Target, DNA polymerase III subunit delta from Paracoccaceae: MRRPRLLIRAARFGLSDYSRKRDLKRVMRMSELPRPGAALRALMAEEMALDQARRAGEATYSVARHLELLIALLAEARLARKSMSASA

Starting binder, a 94-residue minibinder: NSPEELAKAYAEALKDALKAIKEGKFTSEDLALIEYMVKFLAKKPGIFSPENAKALISLIRKIKKELKKFLKSKAARRLMKALEEAEKKLKKVA

Predicted complex (target, then binder):
Amino acid sequence: MRRPRLLIRAARFGLSDYSRKRDLKRVMRMSELPRPGAALRALMAEEMALDQARRAGEATYSVARHLELLIALLAEARLARKSMSASA
Amino acid sequence: NSPEELAKAYAEALKDALKAIKEGKFTSEDLALIEYMVKFLAKKPGIFSPENAKALISLIRKIKKELKKFLKSKAARRLMKALEEAEKKLKKVA
Repeated sequence: MRRPRLLIRAARFGLSDYSRKRDLKRVMRMSELPRPGAALRALMAEEMALDQARRAGEATYSVARHLELLIALLAEARLARKSMSASA
Repeated sequence: NSPEELAKAYAEALKDALKAIKEGKFTSEDLALIEYMVKFLAKKPGIFSPENAKALISLIRKIKKELKKFLKSKAARRLMKALEEAEKKLKKVA
């Protein structure tokens, strides 16, 4: 199911100001910075769950959190692709 | 991402926002997302040419006009303040 257009647009702008070292541990609530690309599956799972909460109209849904997850997800996906290319 | 590509991306995002507000088809979450993008746009106004800054100001003013009828909403009032600040900063470049 498609995410709202405004949400995706906002995430792409936020990506330009995203710093993995500064932000990823906070976004994932982790003590250690994972290897580049390694957070992708966890971010996808959490983003999927939050999008389901949005569609269901749950009071716990936070668009700020959803945006934060999408930015980190987009950045991590780029790193995962780069890592696969380098191993070739 | 050249300054011209960024200006085009911002213009498209503001056009989407304007359409949603004109049609009255938006949530408080939509207004928060627009606020985020407008605040981000206002962070570095100097990257835009005077021509692009004028185009962005024009879109911002159209959004402000349409938003006026929704100002009972806290999300709409927050967005209005962000639009005013972005317009002010862009005017210094234009």

The site was a mostly helical surface of the target, combining hydrophobic Leu6, Leu7, Ala10, Phe13, Val63 and Leu67 with charged Arg9 and Asp17. The binder met it with its first two helices. All structures and binding effects here were computed rather than measured, and they may be mistaken.

## Round 1

When Y10N+A13E was introduced into the starting binder, predicted binding was greatly weakened. Binder Tyr10 and Ala13, in helix 1, had rested against target Phe13, and the variant could not be placed reliably. Polar replacements probably suited that aromatic ring poorly.

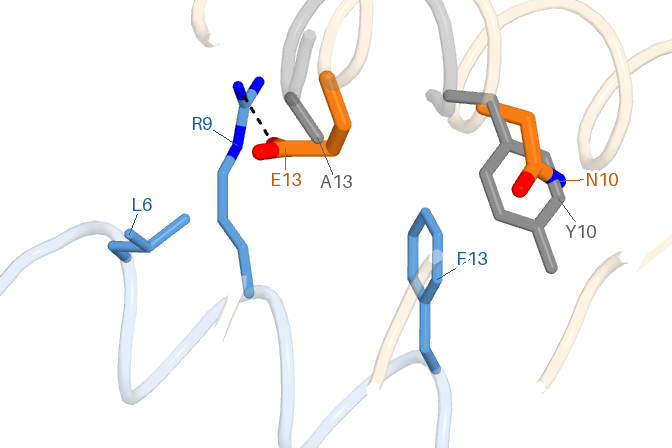
Y10N+A13E near target Leu6, Arg9 and Phe13, with old side chains in gray, new ones in orange and target residues in blue. In every panel, a dashed line is a polar contact in that particular model; the discussion ignores those that don't recur across predictions.

## Round 2

For E12N+L33M, predicted affinity declined sharply. Binder Glu12 in helix 1 had only grazed target Arg9, whereas Leu33 in helix 2 had nestled among target Leu6, Leu7 and Val63. No dependable complex emerged. Disturbing that hydrophobic fit was a plausible cause, though neither mutation was tested alone.

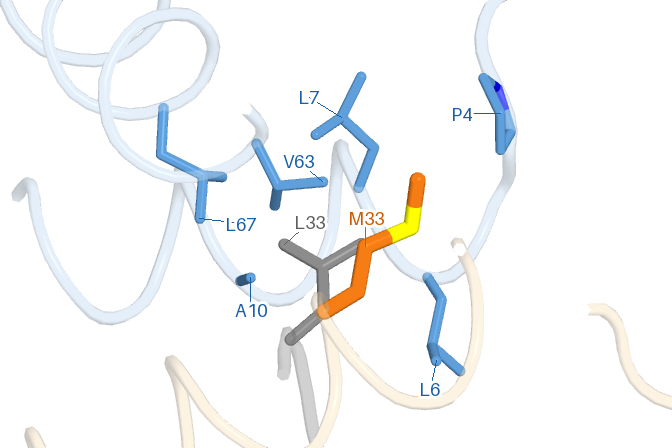
L33M among target Leu6, Leu7, Val63 and Leu67.

## Round 3

D30Y brought a large decrease in computed binding. Binder Asp30 in helix 2 had lain against target Leu6, and with tyrosine the binder's position became uncertain. The ring may have been too bulky there.

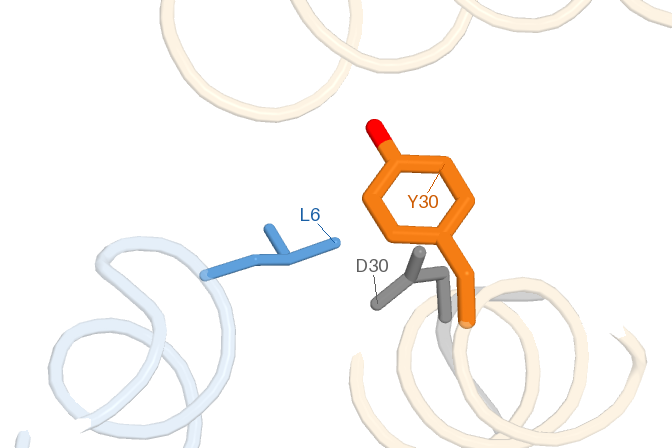
D30Y beside target Leu6.

## Round 4

For modelled binding, A13Q+L33M was strongly detrimental. Binder Ala13 had touched target Phe13, and binder Leu33 the patch around target Leu7. As in the earlier pairing with L33M, no trustworthy arrangement resulted, but either longer side chain could have spoiled the fit.

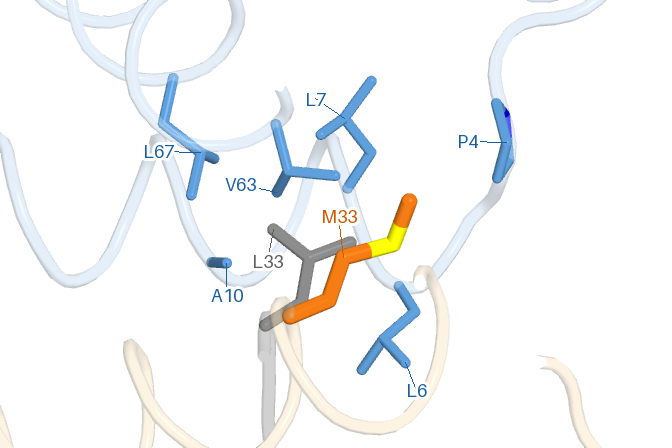
L33M with target Leu6, Leu7, Ala10 and Val63.

## Round 5

Next to the current lead, still the starting design, M37W was predicted to bind far worse. Binder Met37 in helix 2 had spanned target Arg9, Ala10 and Phe13. Tryptophan kept the latter two but lost Arg9, suggesting that a rigid ring followed this surface less well than a flexible chain.

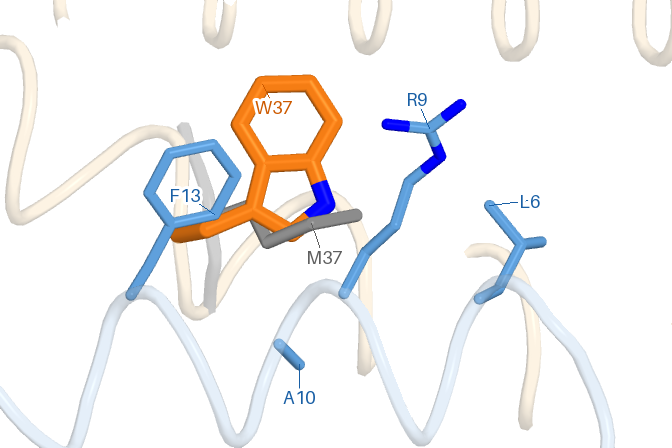
M37W facing target Arg9, Ala10 and Phe13.

## Round 6

Introducing A17I+E29S greatly weakened predicted binding. Binder Ala17 in helix 1 had made no lasting target contact, while Glu29 in helix 2 had leaned on target Val63. The variant lacked a convincing placement. Serine may have been too short, or isoleucine may have disturbed the binder's own packing.

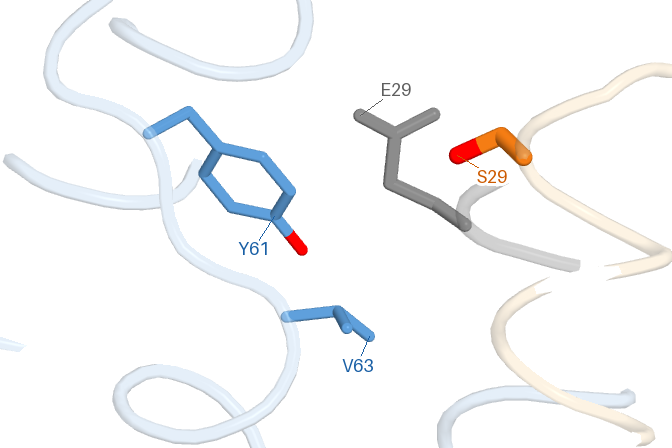
E29S near target Tyr61 and Val63.

## Round 7

With L33K+I34R, computed affinity fell steeply. Both original helix 2 residues had contacted target Leu6, with binder Leu33 also reaching target Leu7 and Val63. No reliable complex was obtained, probably because burying positive charges against this hydrophobic patch was costly.

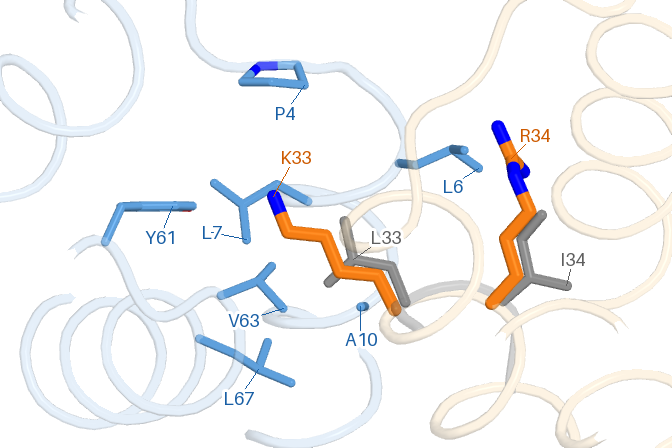
L33K+I34R, laid onto the earlier design's pose, near target Leu6, Leu7 and Val63.

## Round 8

The predicted change for E29L+I34M was a large loss of binding. Binder Leu29 kept target Val63 and added Arg54, binder Met34 still met target Leu6, and binder Leu33 gained target Leu67. These contacts did not explain the loss.

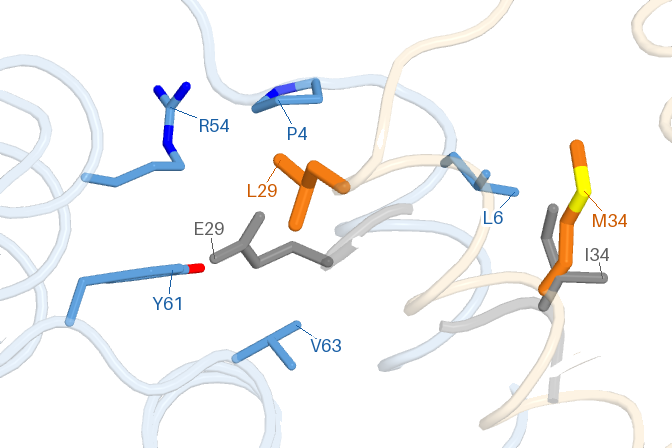
E29L+I34M with target Leu6, Arg54 and Val63.

## Round 9

I34A was detrimental to predicted binding. Binder Ile34 had reached target Leu6, but alanine made no persistent contact. Shortening the side chain probably left that leucine less well covered.

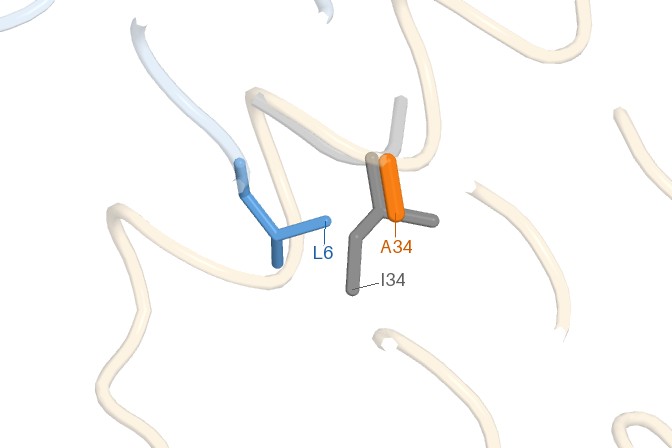
I34A opposite target Leu6.

## Round 10

Compared with the current lead, A32Q was predicted to bind better. Binder Ala32 in helix 2 had only brushed target Val63, while glutamine settled against it. The longer chain presumably covered the valine while leaving its amide accessible to water. A32Q was carried forward.

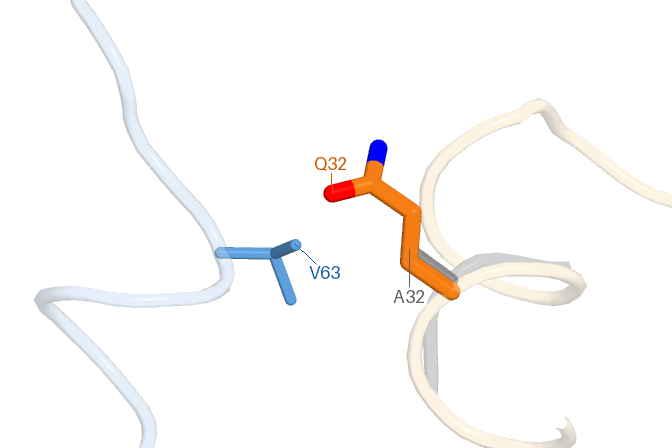
A32Q beside target Val63.

## Round 11

Adding Y36H+F40T to the current lead weakened modelled binding. In helix 2, binder Tyr36 had covered target Ala10, Gly14 and Leu67, of which histidine kept only Leu67. Binder Phe40 had covered target Phe13, Gly14 and Asp17, whereas threonine merely skimmed Phe13 and Ser16.

Binder Glu12 also lost a salt bridge to target Arg9. New packing by binder Met37 and Lys43 apparently could not make up for the reduced aromatic surface.

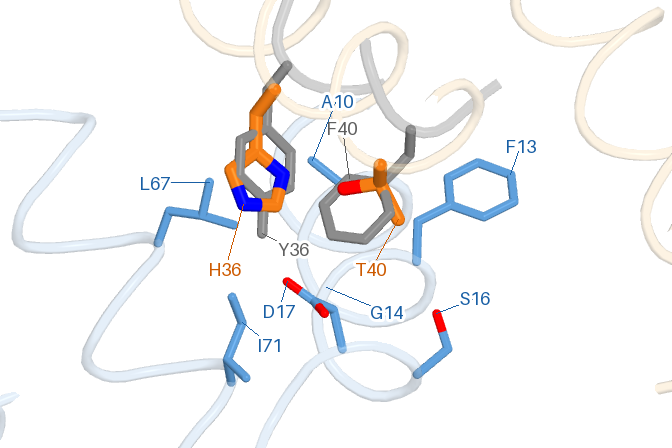
Y36H+F40T across target Ala10, Phe13, Gly14 and Leu67.

## Round 12

For L33V+M37L, expected affinity declined. Binder Val33 held target Leu6 and Leu7 but lost Val63, and binder Leu37 held target Ala10 and Phe13 but lost Arg9. Both replacements may have lacked reach. Elsewhere, binder Asp16 and Glu29 gained packing, while Asp30 left target Leu6 and the binder's Glu12 salt bridge disappeared.

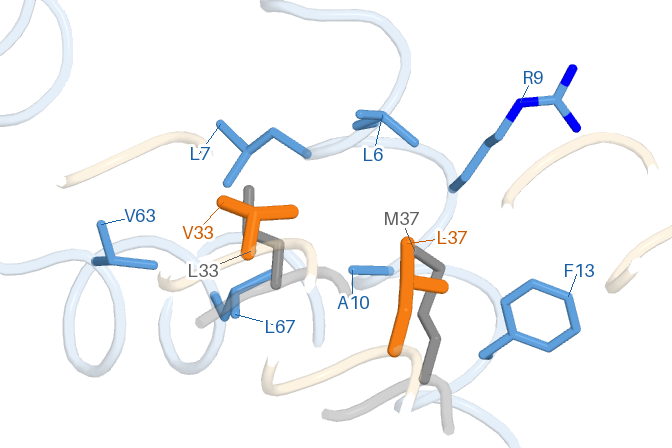
L33V+M37L with target Leu6, Arg9, Phe13 and Val63.

## Round 13

E29I produced a decrease in predicted binding. Isoleucine retained target Val63 and added Tyr61, and binder Leu33 gained target Leu67. The added packing did not account for the result, though glutamate's charge or solvation may have mattered.

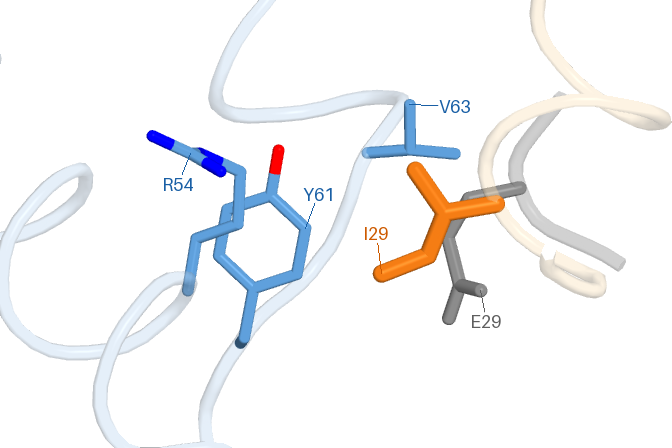
E29I near target Arg54, Tyr61 and Val63.

## Round 14

For computed binding, D16A+F40G was very harmful. Binder Asp16 in helix 1 had formed salt bridges with target Arg5 and Arg9, and binder Phe40 had covered target Phe13, Gly14 and Asp17. The variant could not be positioned with confidence. Lost charge pairing, lost packing or a helix loosened by glycine could each have contributed.

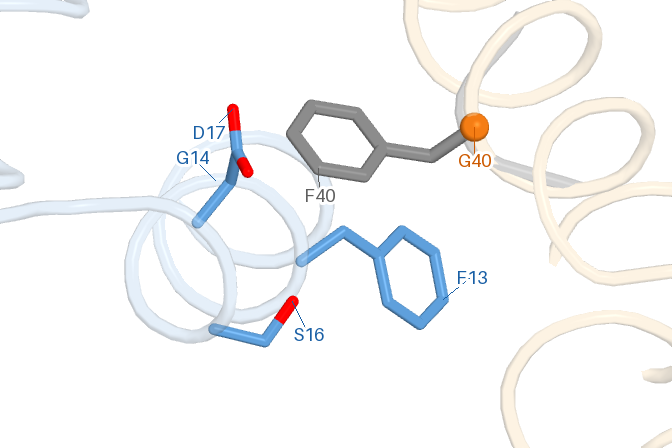
F40G, laid onto the earlier design's pose, near target Phe13, Gly14 and Asp17.

## Round 15

Against the current lead, M37E was modelled to bind better. Glutamate preserved methionine's packing against target Ala10 and Phe13 and turned the Arg9 contact into a salt bridge, the likely source of the gain.

Binder Ala13 also reached target Arg9, binder Tyr36 exchanged target Ala10 for Ala64, and binder Lys44 paired with target Asp17. Binder Glu12 lost its salt bridge, and binder Ile34 left target Leu6. M37E joined A32Q in the current lead.

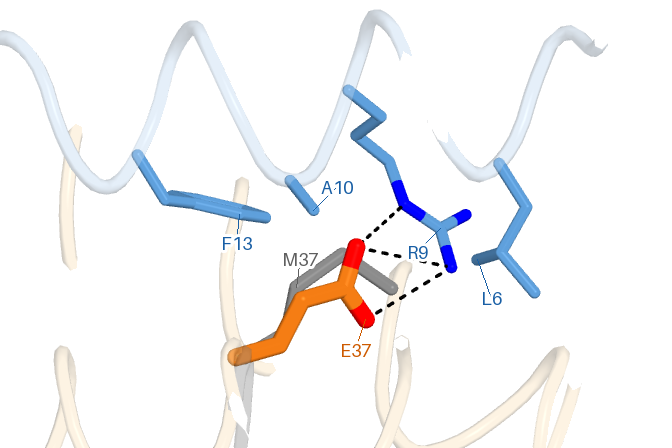
M37E facing target Arg9, Ala10 and Phe13.

## Round 16

When A13M was introduced, predicted binding weakened. Methionine touched target Arg9 and Phe13, as alanine had. Binder Leu33 and Tyr36 gained packing around target Ala10, but Tyr36 left target Ala64, binder Leu6 left target Phe13, and binder Lys44 lost its salt bridge. The extra bulk may have shifted the helices.

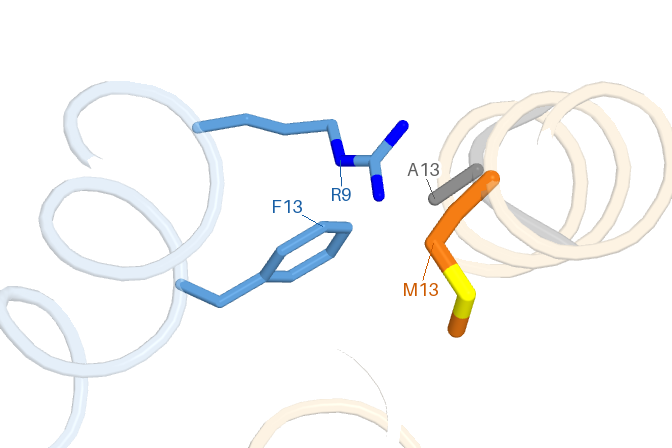
A13M beside target Arg9 and Phe13.

## Round 17

For L6T+P45V, predicted affinity improved. Binder Leu6 in helix 1 had touched target Phe13, while threonine made no lasting contact, and neither did proline or valine at binder position 45 in helix 2. Binder Glu29 gained target Tyr61, binder Ile34 regained target Leu6, and binder Lys44 lost target Asp17.

The benefit was probably indirect, perhaps through helix geometry, and could not be assigned to either mutation. Both were kept.

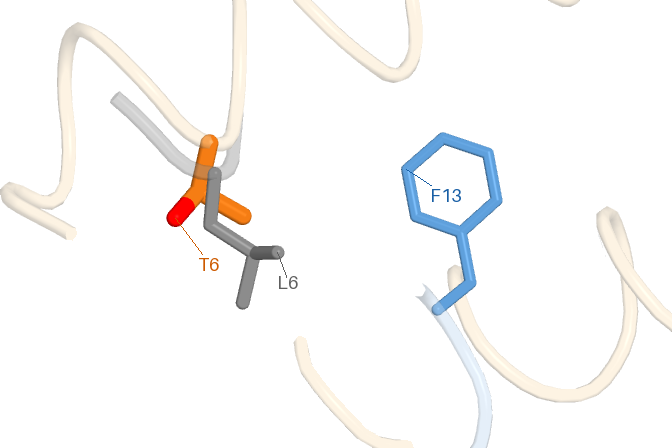
L6T near target Phe13.

## The best design and what the target favored

The best design carried L6T+A32Q+M37E+P45V and was predicted to bind far better than the start, with a confidently modelled interface.

Final sequence: NSPEETAKAYAEALKDALKAIKEGKFTSEDLQLIEYEVKFLAKKVGIFSPENAKALISLIRKIKKELKKFLKSKAARRLMKALEEAEKKLKKVA

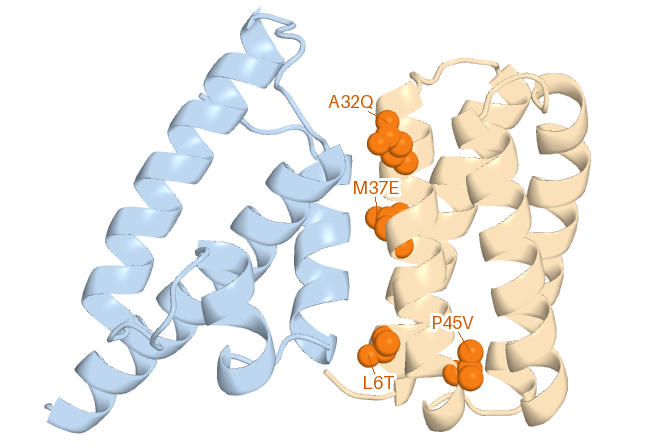
The final complex, with the target in pale blue, the binder in pale orange and side chains that differ from the start as orange spheres.

The predictions favored a hydrophobic center on binder helix 2: Leu33 and Ile34 against the patch around target Leu6, and aromatic Tyr36 and Phe40 over the surface from target Phe13 to Leu67. On helix 1, they favored binder Ala9, Tyr10 and a small Ala13 around target Phe13.

Around that center, the preferred binder offered Asp16 and Glu37 to target Arg9, Lys43 to target Asp17, and the long polar chains of Glu29 and Gln32 to target Val63. Single mutations argued against bulk at binder positions 13 and 30, tryptophan at 37, isoleucine at 29 and truncation at 34. Paired mutations argued, less directly, against positive charges at 33 and 34 and smaller side chains at 36 and 40.